A lone phenylalanine stood out among the charged, polar and aliphatic side chains of the binding site, its only aromatic ring. The site belonged to a bacterial GatB/YqeY domain-containing protein, and the design facing it was a helical minibinder of 94 residues.

Target sequence: MSDLKAKLLEDMKKAMKAKDKERLSVIRMTRSEIKNKEIDSGEALDDQGIIAVIAKQVKQVKDSLADFEKAGKQEVMDKLYREIEILEEYLPEQMSEEEIDKLVDQTIDQVNAANMSDMGKVMGAIMPKIKGKADGSLVSAKVKAKLSN

Starting binder: MPSPESKARILRIGRELAHKLPELREAARELVADGSDEGLIILAEGLREIERYARGEPPDIDALVDLASRLSDDEAMFLFEAWRLVKADREARQ

Folding the sequences together gives this model.
């Protein structure tokens, strides 16, 4: 069993004992998605695979928050921000926008990218460096903005 | 005056999504038991939109946002939870 999978199981048991409904709900949902991925692939996920599942869940919650932001339901939004905080406890430290900008600039320079025809080359070089640490859609948008003239 | 169909939809969605988020089964029962007639009608309409999305139709986010703004916090939370779970499920199957 991977270290992260074992931590999720332990944290689920602790949340049950503490009657922490919000944390329990988040962990149960994460464990369900890990199981689905393992069924689809036919093999157990390692820590990197589990990080990918959790990072995708964070992105999905953030995207859904953006969908409903104009509804004005602040208490609902606060609960979902708490969910993101719980999920992010399992992820590596997230890159700041400044760190992302620097990495994008460095990667563009490293592959000698000049315009949008180089987008694939830049993305191929940068994606391994940001896995689990930054939103790939945000990074893609920043690369596109810098390659567009 | 929510119709029996509106209450049934709320209860069905709670049951169907309970495998991902067990709390939704109980939340649906509480909303039907304690919710205002107007709130249940609006919630059921929002869930109907989510069911269309689940079947492959494009999402009507503006309609969902408008309906959510007219719901209590508990009703809006249920609608939002249903939306994000169905959205995640559809995206995972693509």
């Amino acid at each position: 069993m991977s270290d992260l999978k074992a931590k999720l199981l332990e944290d689920m048991k602790k949340a049950m004992k503490a009657k922490d409904k919000e944390r329990l709900s988040v962990i149960r949902m994460t464990r369900s998605e890990i199981k689905n991925k393992e069924i689809d692939s036919g093999e157990a996920l390692d820590d990197q695979g589990i990080i990918a599942v959790i990072a995708k869940q964070v992105k999905q919650v953030k995207d859904s928050l953006a969908d409903f932001e104009k509804a004005g339901k602040q208490e609902v939004m606060d609960k979902l921000y708490r969910e993101i905080e719980i999920l992010e406890e399992y992820l590596p430290e997230q890159m700041s926008e400044e760190e992302i900008d620097k990495l994008v600039d460095q990667t563009i320079d490293q592959v000698n990218a000049a315009n949008m025809s180089d987008m694939g080359k830049v993305m191929g070089a940068i994606m391994p460096k940001i896995k689990g640490k930054a939103d790939g859609s945000l990074v893609s948008a920043k690369v596109k903005a810098k390659l567009s003239n | 005056m929510p119709s029996p169909e509106s209450k049934a939809r709320i209860l069905r969605i709670g049951r169907e999504l309970a495998h991902k988020l067990p709390e939704l089964r109980e939340a649906a029962r509480e909303l039907v038991a304690d919710g205002s007639d107007e709130g249940l009608i609006i919630l059921a309409e929002g869930l109907r939109e989510i069911e269309r999305y689940a079947r492959g139709e494009p999402p009507d986010i503006d309609a969902l946002v408008d309906l959510a703004s007219r719901l209590s916090d508990d009703e809006a939370m249920f609608l939002f939870e249903a939306w994000r779970l169905v959205k995640a499920d559809r995206e995972a199957r693509q």

All structures and binding changes here were computed, not measured. Each candidate was built from and compared with the parent, the best design up to that point.

## Candidate 1: Arg84Pro

Arg84Pro scored far below the parent. On binder helix 5, the arginine had formed a salt bridge with target Glu83. Proline lacks both the charge and the backbone NH used in helical hydrogen bonding, but the mutant could not be placed reliably on the target, so the cause remained uncertain.

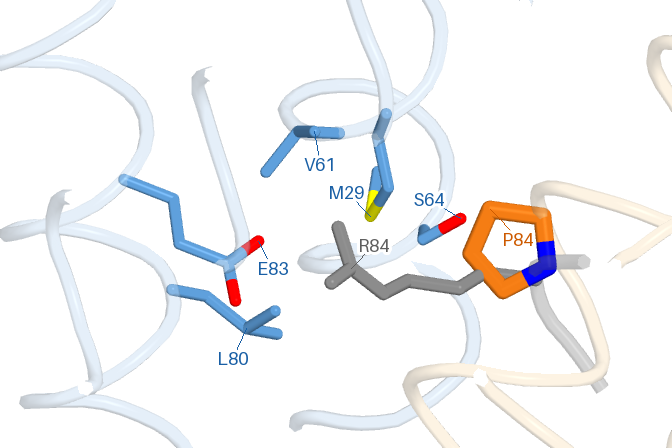
Arg84Pro, old side chain in gray and new in orange, with target Met29, Val61, Ser64, Leu80 and Glu83 in blue. Dashes in these pictures mark polar contacts in a single prediction; some don't hold up in repeat predictions, and the text doesn't count them.

## Candidate 2: Leu79Met/Trp83Asn

Leu79Met/Trp83Asn, both on helix 5, was predicted to weaken binding greatly. Binder Leu79 had only grazed target Phe68, whereas Trp83 had rested against that ring and hydrogen-bonded to target Asp67. Losing the broad indole was the likelier cause, though neither mutation was tested alone and no dependable complex emerged.

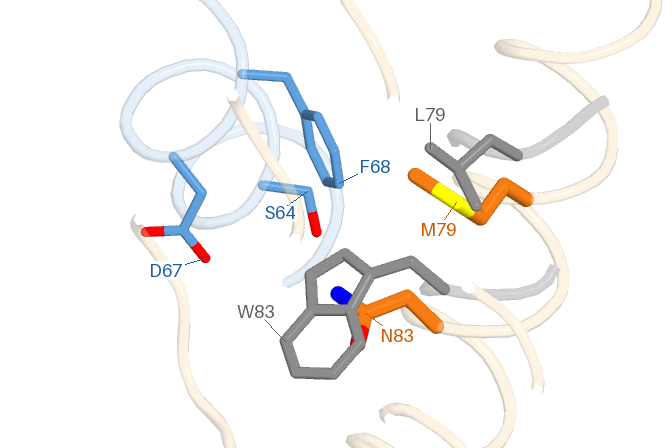
Leu79Met/Trp83Asn with target Ser64, Asp67 and Phe68.

## Candidate 3: Leu71Phe

The calculation strongly disfavored Leu71Phe. This binder loop residue had hydrogen-bonded to target Lys73 through the backbone, an interaction that does not directly require leucine. The bulkier ring may have disturbed the loop, but the predicted complex was too uncertain to tell.

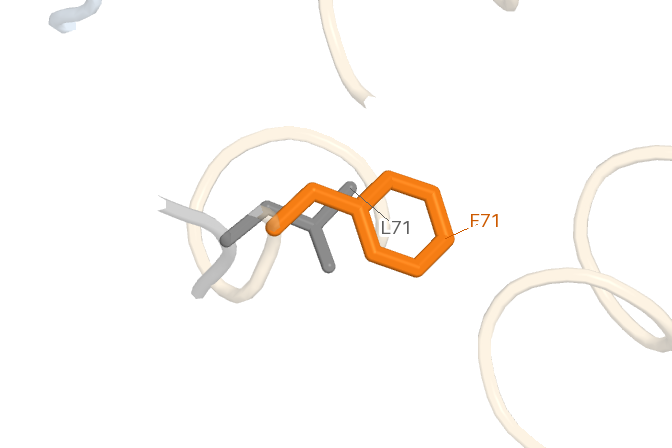
Leu71Phe, with no target residue near enough to draw.

## Candidate 4: Leu64Arg/Asp73Gln

Leu64Arg/Asp73Gln scored far below the parent. Leu64, on binder helix 4, had brushed target Phe68, while Asp73, on helix 5, had paired with target Lys73. Adding charge beside the ring or losing the salt bridge could each have been costly, and the model found no convincing way to seat the mutant.

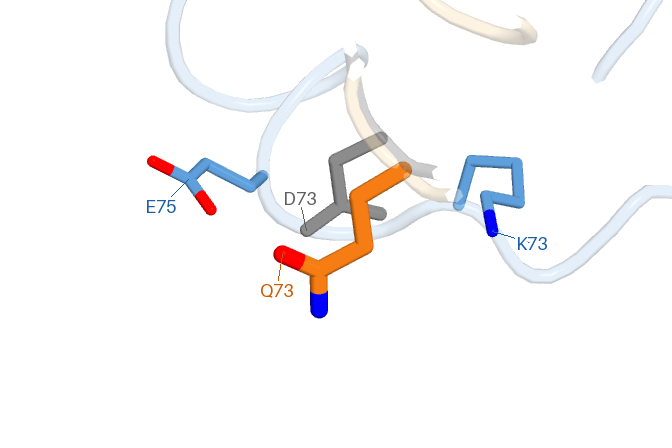
Asp73Gln laid onto the parent's pose, with target Lys73 and Glu75.

## Candidate 5: Lys20Phe

Lys20Phe left predicted binding about the same. On binder helix 1, a salt bridge to target Glu33 gave way to glancing contact with Glu33 and Asn36, suggesting that the bridge contributed little. The starting design remained the parent.

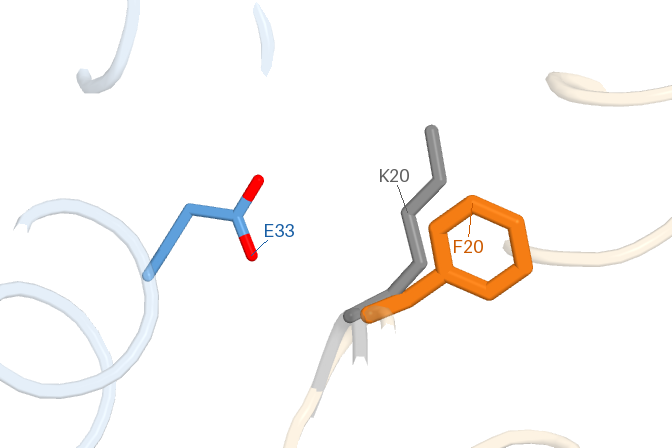
Lys20Phe with target Glu33, the old binder laid onto the new pose.

## Candidate 6: Phe80Met

Phe80Met was predicted to strengthen binding and became the parent. On binder helix 5, the phenylalanine had touched target Ser64, Phe68 and Leu80; methionine lay against Phe68 and Val76. Elsewhere, binder Val65, Asp73 and Arg84 gained contact with target Phe68, Val76 and Gln60, respectively. A flexible hydrophobic chain may have let the surrounding surfaces settle together better than a rigid ring had.

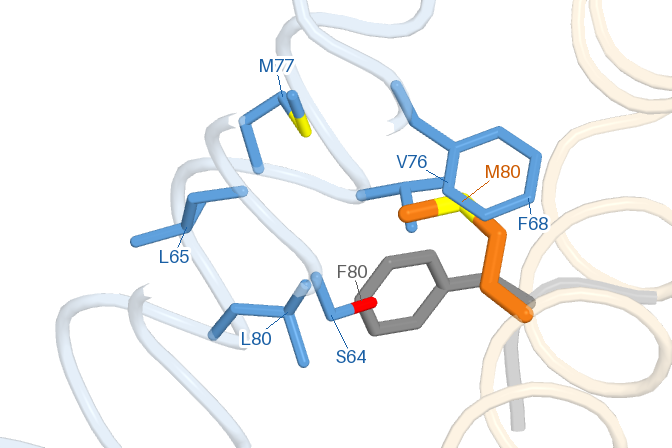
Phe80Met with target Ser64, Leu65, Phe68, Val76, Met77 and Leu80.

## Candidate 7: Met77Ile/Ala88Val

Met77Ile/Ala88Val, both on helix 5, was disfavored by the calculation. Binder residue 77 kept target Val76 but exchanged Leu80 for Lys79, and residue 88 still met target Gln60. A new salt bridge from binder Glu81 to target Lys79 did not compensate. Both new side chains branch at the beta carbon, which may have suited the helix poorly.

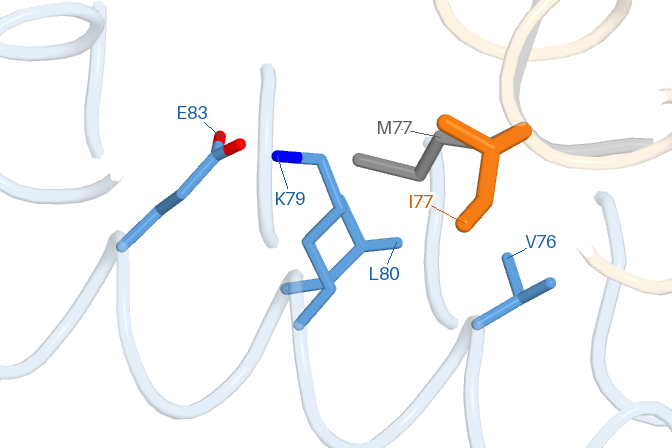
Met77Ile with target Val76, Lys79, Leu80 and Glu83.

## Candidate 8: Ser69Ala

Ser69Ala scored about level with the parent and was not kept. Either residue at this helix 4 position lay against target Ala71, so the hydroxyl appeared dispensable.

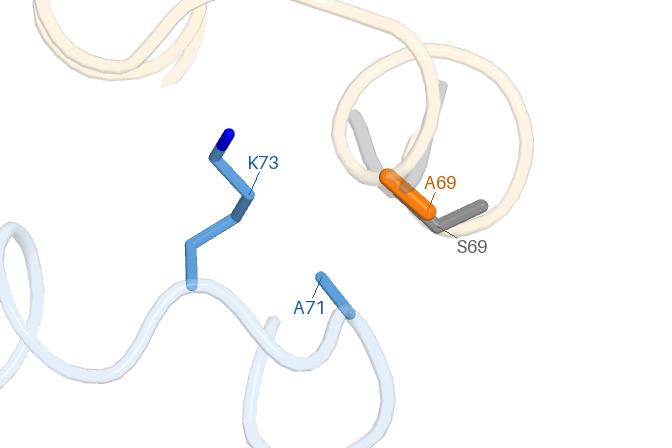
Ser69Ala with target Ala71 and Lys73.

## Candidate 9: Met77Leu/Glu81Arg

The calculation favored Met77Leu/Glu81Arg, and both helix 5 mutations were carried forward. Binder Glu81 had sat near the likewise negative target Glu83, and arginine turned that repulsion into a salt bridge. Leucine stayed on target Val76 and traded Leu80 for Lys79, as isoleucine had, but without beta branching. The charge reversal offered the clearest explanation, although its share was not isolated.

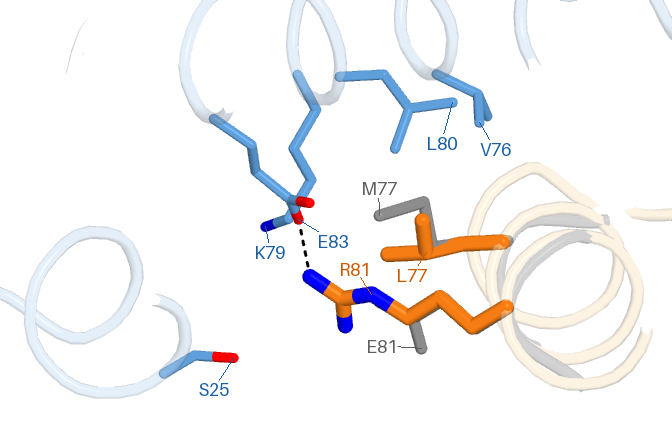
Met77Leu/Glu81Arg with target Ser25, Val76, Lys79, Leu80 and Glu83.

## Candidate 10: Leu77Ile/Met80Gln

Leu77Ile/Met80Gln was predicted to weaken binding. Isoleucine kept leucine's partners, while glutamine hydrogen-bonded to target Ser64 and touched Phe68, Val76 and Leu80. However, binder Leu64 and Val65 lost target Phe68, and binder Asp73 shifted from target Val76 to Glu75. Placing an amide among hydrophobic groups may have cost more than the hydrogen bond repaid, though isoleucine could also have contributed.

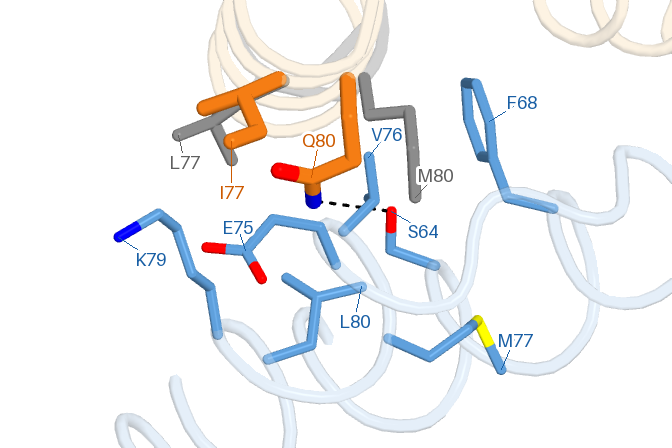
Leu77Ile/Met80Gln with target residues including Ser64, Phe68, Val76, Lys79 and Leu80.

## Candidate 11: Lys20Phe/Arg84Pro

With Lys20Phe/Arg84Pro, predicted binding hardly changed, and the parent stayed. Binder residue 20 only skimmed the target before and after. Binder Arg84 had bridged to target Glu83 and touched Met29, Gln60, Val61 and Ser64; proline retained just Gln60 and Ser64.

The same proline had been very costly in candidate 1. Here binder Arg81 offered target Glu83 another partner, perhaps making Arg84 less necessary, but the backgrounds also differed at positions 20, 77 and 80.

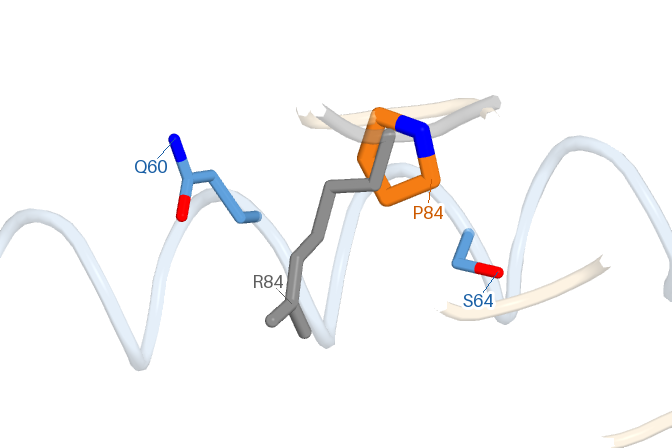
Arg84Pro with target Gln60 and Ser64, the old binder laid onto the new pose.

## Candidate 12: Lys20Glu/Ser72Leu

Lys20Glu/Ser72Leu scored far below the parent. Glutamate put a negative charge near target Glu33, and binder loop residue 72 lost its light touch on target Lys73. The binder shifted, gaining a salt bridge from its Glu30 to target Arg28 but pulling its Leu64 off target Phe68. Charge repulsion, an altered loop or both may have been responsible.

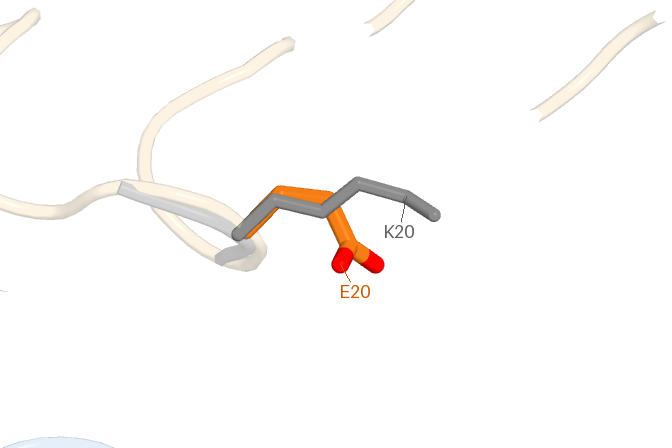
Lys20Glu, the old binder laid onto the new pose, with no target residue near enough to draw.

## Candidate 13: Asp73Tyr

Asp73Tyr was disfavored by the calculation. The aspartate had paired with target Lys73 and touched Val76, despite the like charge of nearby Glu75. The mutant docked differently, with tyrosine against target Glu22, Ser25, Lys79 and Arg82 and hydrogen-bonded to the backbone of Lys79 and Glu83. The original salt bridge had probably helped to position the binder.

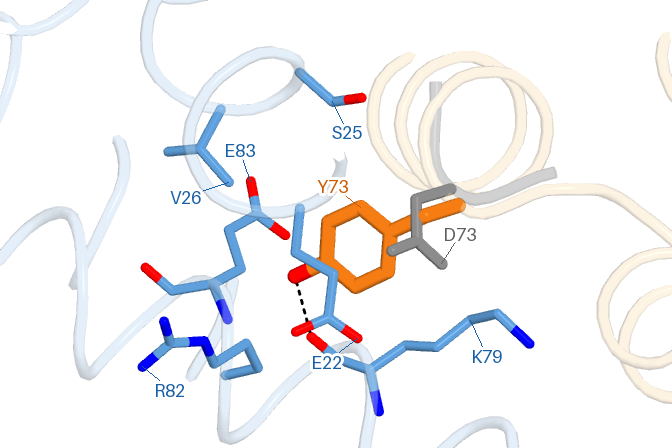
Asp73Tyr with target Glu22, Ser25, Val26, Lys79, Arg82 and Glu83, the old binder laid onto the new pose.

## Candidate 14: Glu23Asp/Met80Phe

Glu23Asp/Met80Phe roughly tied with the parent and was set aside. On binder helix 2, aspartate kept the salt bridge to target Arg28 and added a hydrogen bond to Ser25. The restored phenylalanine still met target Phe68 but touched Leu80 instead of Val76. Since methionine had been favored in candidate 6, opposing effects may have cancelled.

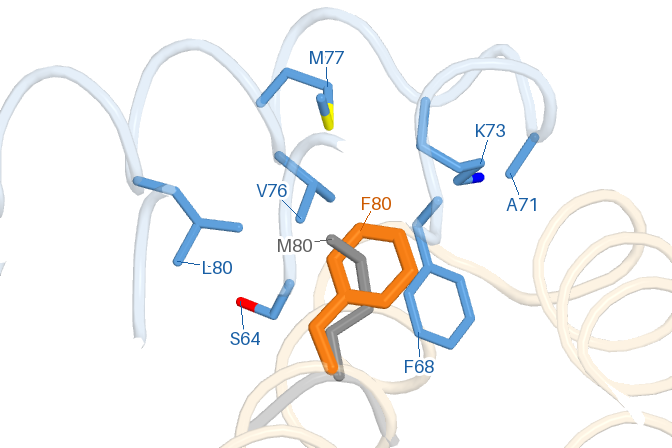
Met80Phe with target residues including Ser64, Phe68, Val76 and Leu80.

## Candidate 15: Ala88Leu

Weaker binding was predicted for Ala88Leu. Late in binder helix 5, alanine had rested on target Gln60, and leucine reached Lys56 as well. The contacts did not explain the loss, though extra hydrophobic bulk may have fitted these polar neighbors poorly.

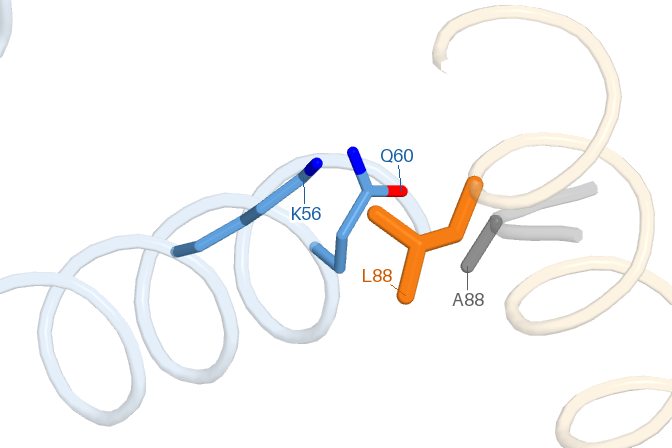
Ala88Leu with target Lys56 and Gln60.

## Candidate 16: Lys87Arg

The calculation was largely indifferent to Lys87Arg, which was not retained. On binder helix 5, arginine preserved lysine's salt bridge to target Asp67 and added another to Asp63. Surface ion pairs compete with water, which may be why the addition brought no clear benefit.

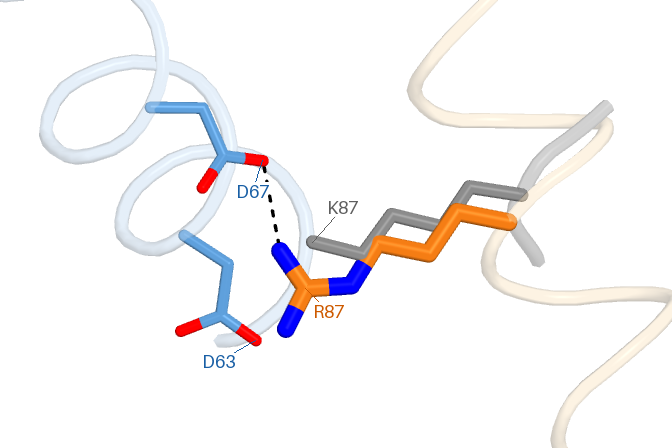
Lys87Arg with target Asp63 and Asp67.

## Candidate 17: Glu23Asp

Glu23Asp alone scored above the parent and was kept. The shorter acid still touched target Ser25 and paired with Arg28, but now also hydrogen-bonded to Ser25. Binder His19 gained a backbone hydrogen bond with target Asn36, and binder Ile61 met target Asp67. The shorter reach apparently fitted better, supporting the idea that Met80Phe had masked a gain in candidate 14.

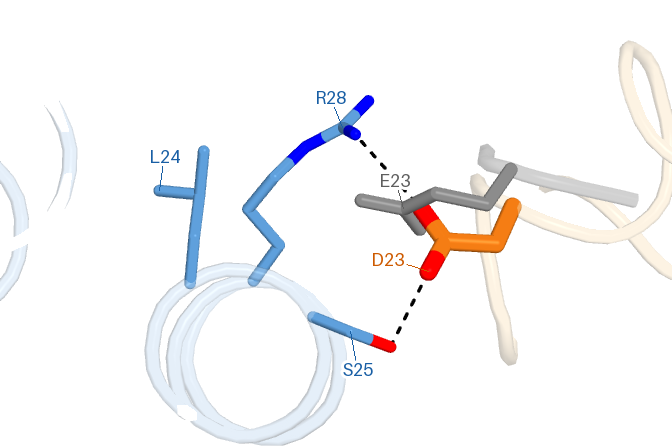
Glu23Asp with target Leu24, Ser25 and Arg28.

## The final design and the target's preferences

Candidate 17 was the best overall. It carried Glu23Asp/Met77Leu/Phe80Met/Glu81Arg, scored far above the starting design and had a confidently predicted interface.

Final binder: MPSPESKARILRIGRELAHKLPDLREAARELVADGSDEGLIILAEGLREIERYARGEPPDIDALVDLASRLSDDEALFLMRAWRLVKADREARQ

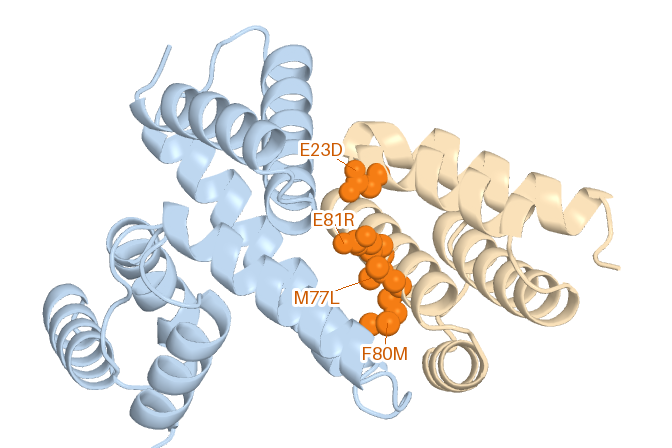
The final complex, target in pale blue and binder in pale orange, with side chains that differ from the start as orange spheres.

The modelled interface centered on target Phe68, surrounded by binder Leu64, Val65, Ala68, Met80 and Trp83, with binder Leu77 on target Val76 nearby. At position 80, the predictions favored flexible, hydrophobic methionine over phenylalanine. Around this core they favored complementary charges: binder Asp23 for target Arg28 and neighboring Ser25, binder Asp73 for target Lys73, and binder Arg81 and Arg84 for target Glu83. Either lysine or arginine at binder position 87 suited target Asp67, and position 88 fared best as a small alanine.

The predictions argued against aromatic rings at binder positions 71 and 73, and made proline at 84 a risk that depended on its background. Less certainly, because these mutations came in pairs, they also discouraged replacing binder Trp83 or introducing glutamate at 20, arginine at 64, leucine at 72, isoleucine at 77 or glutamine at 80.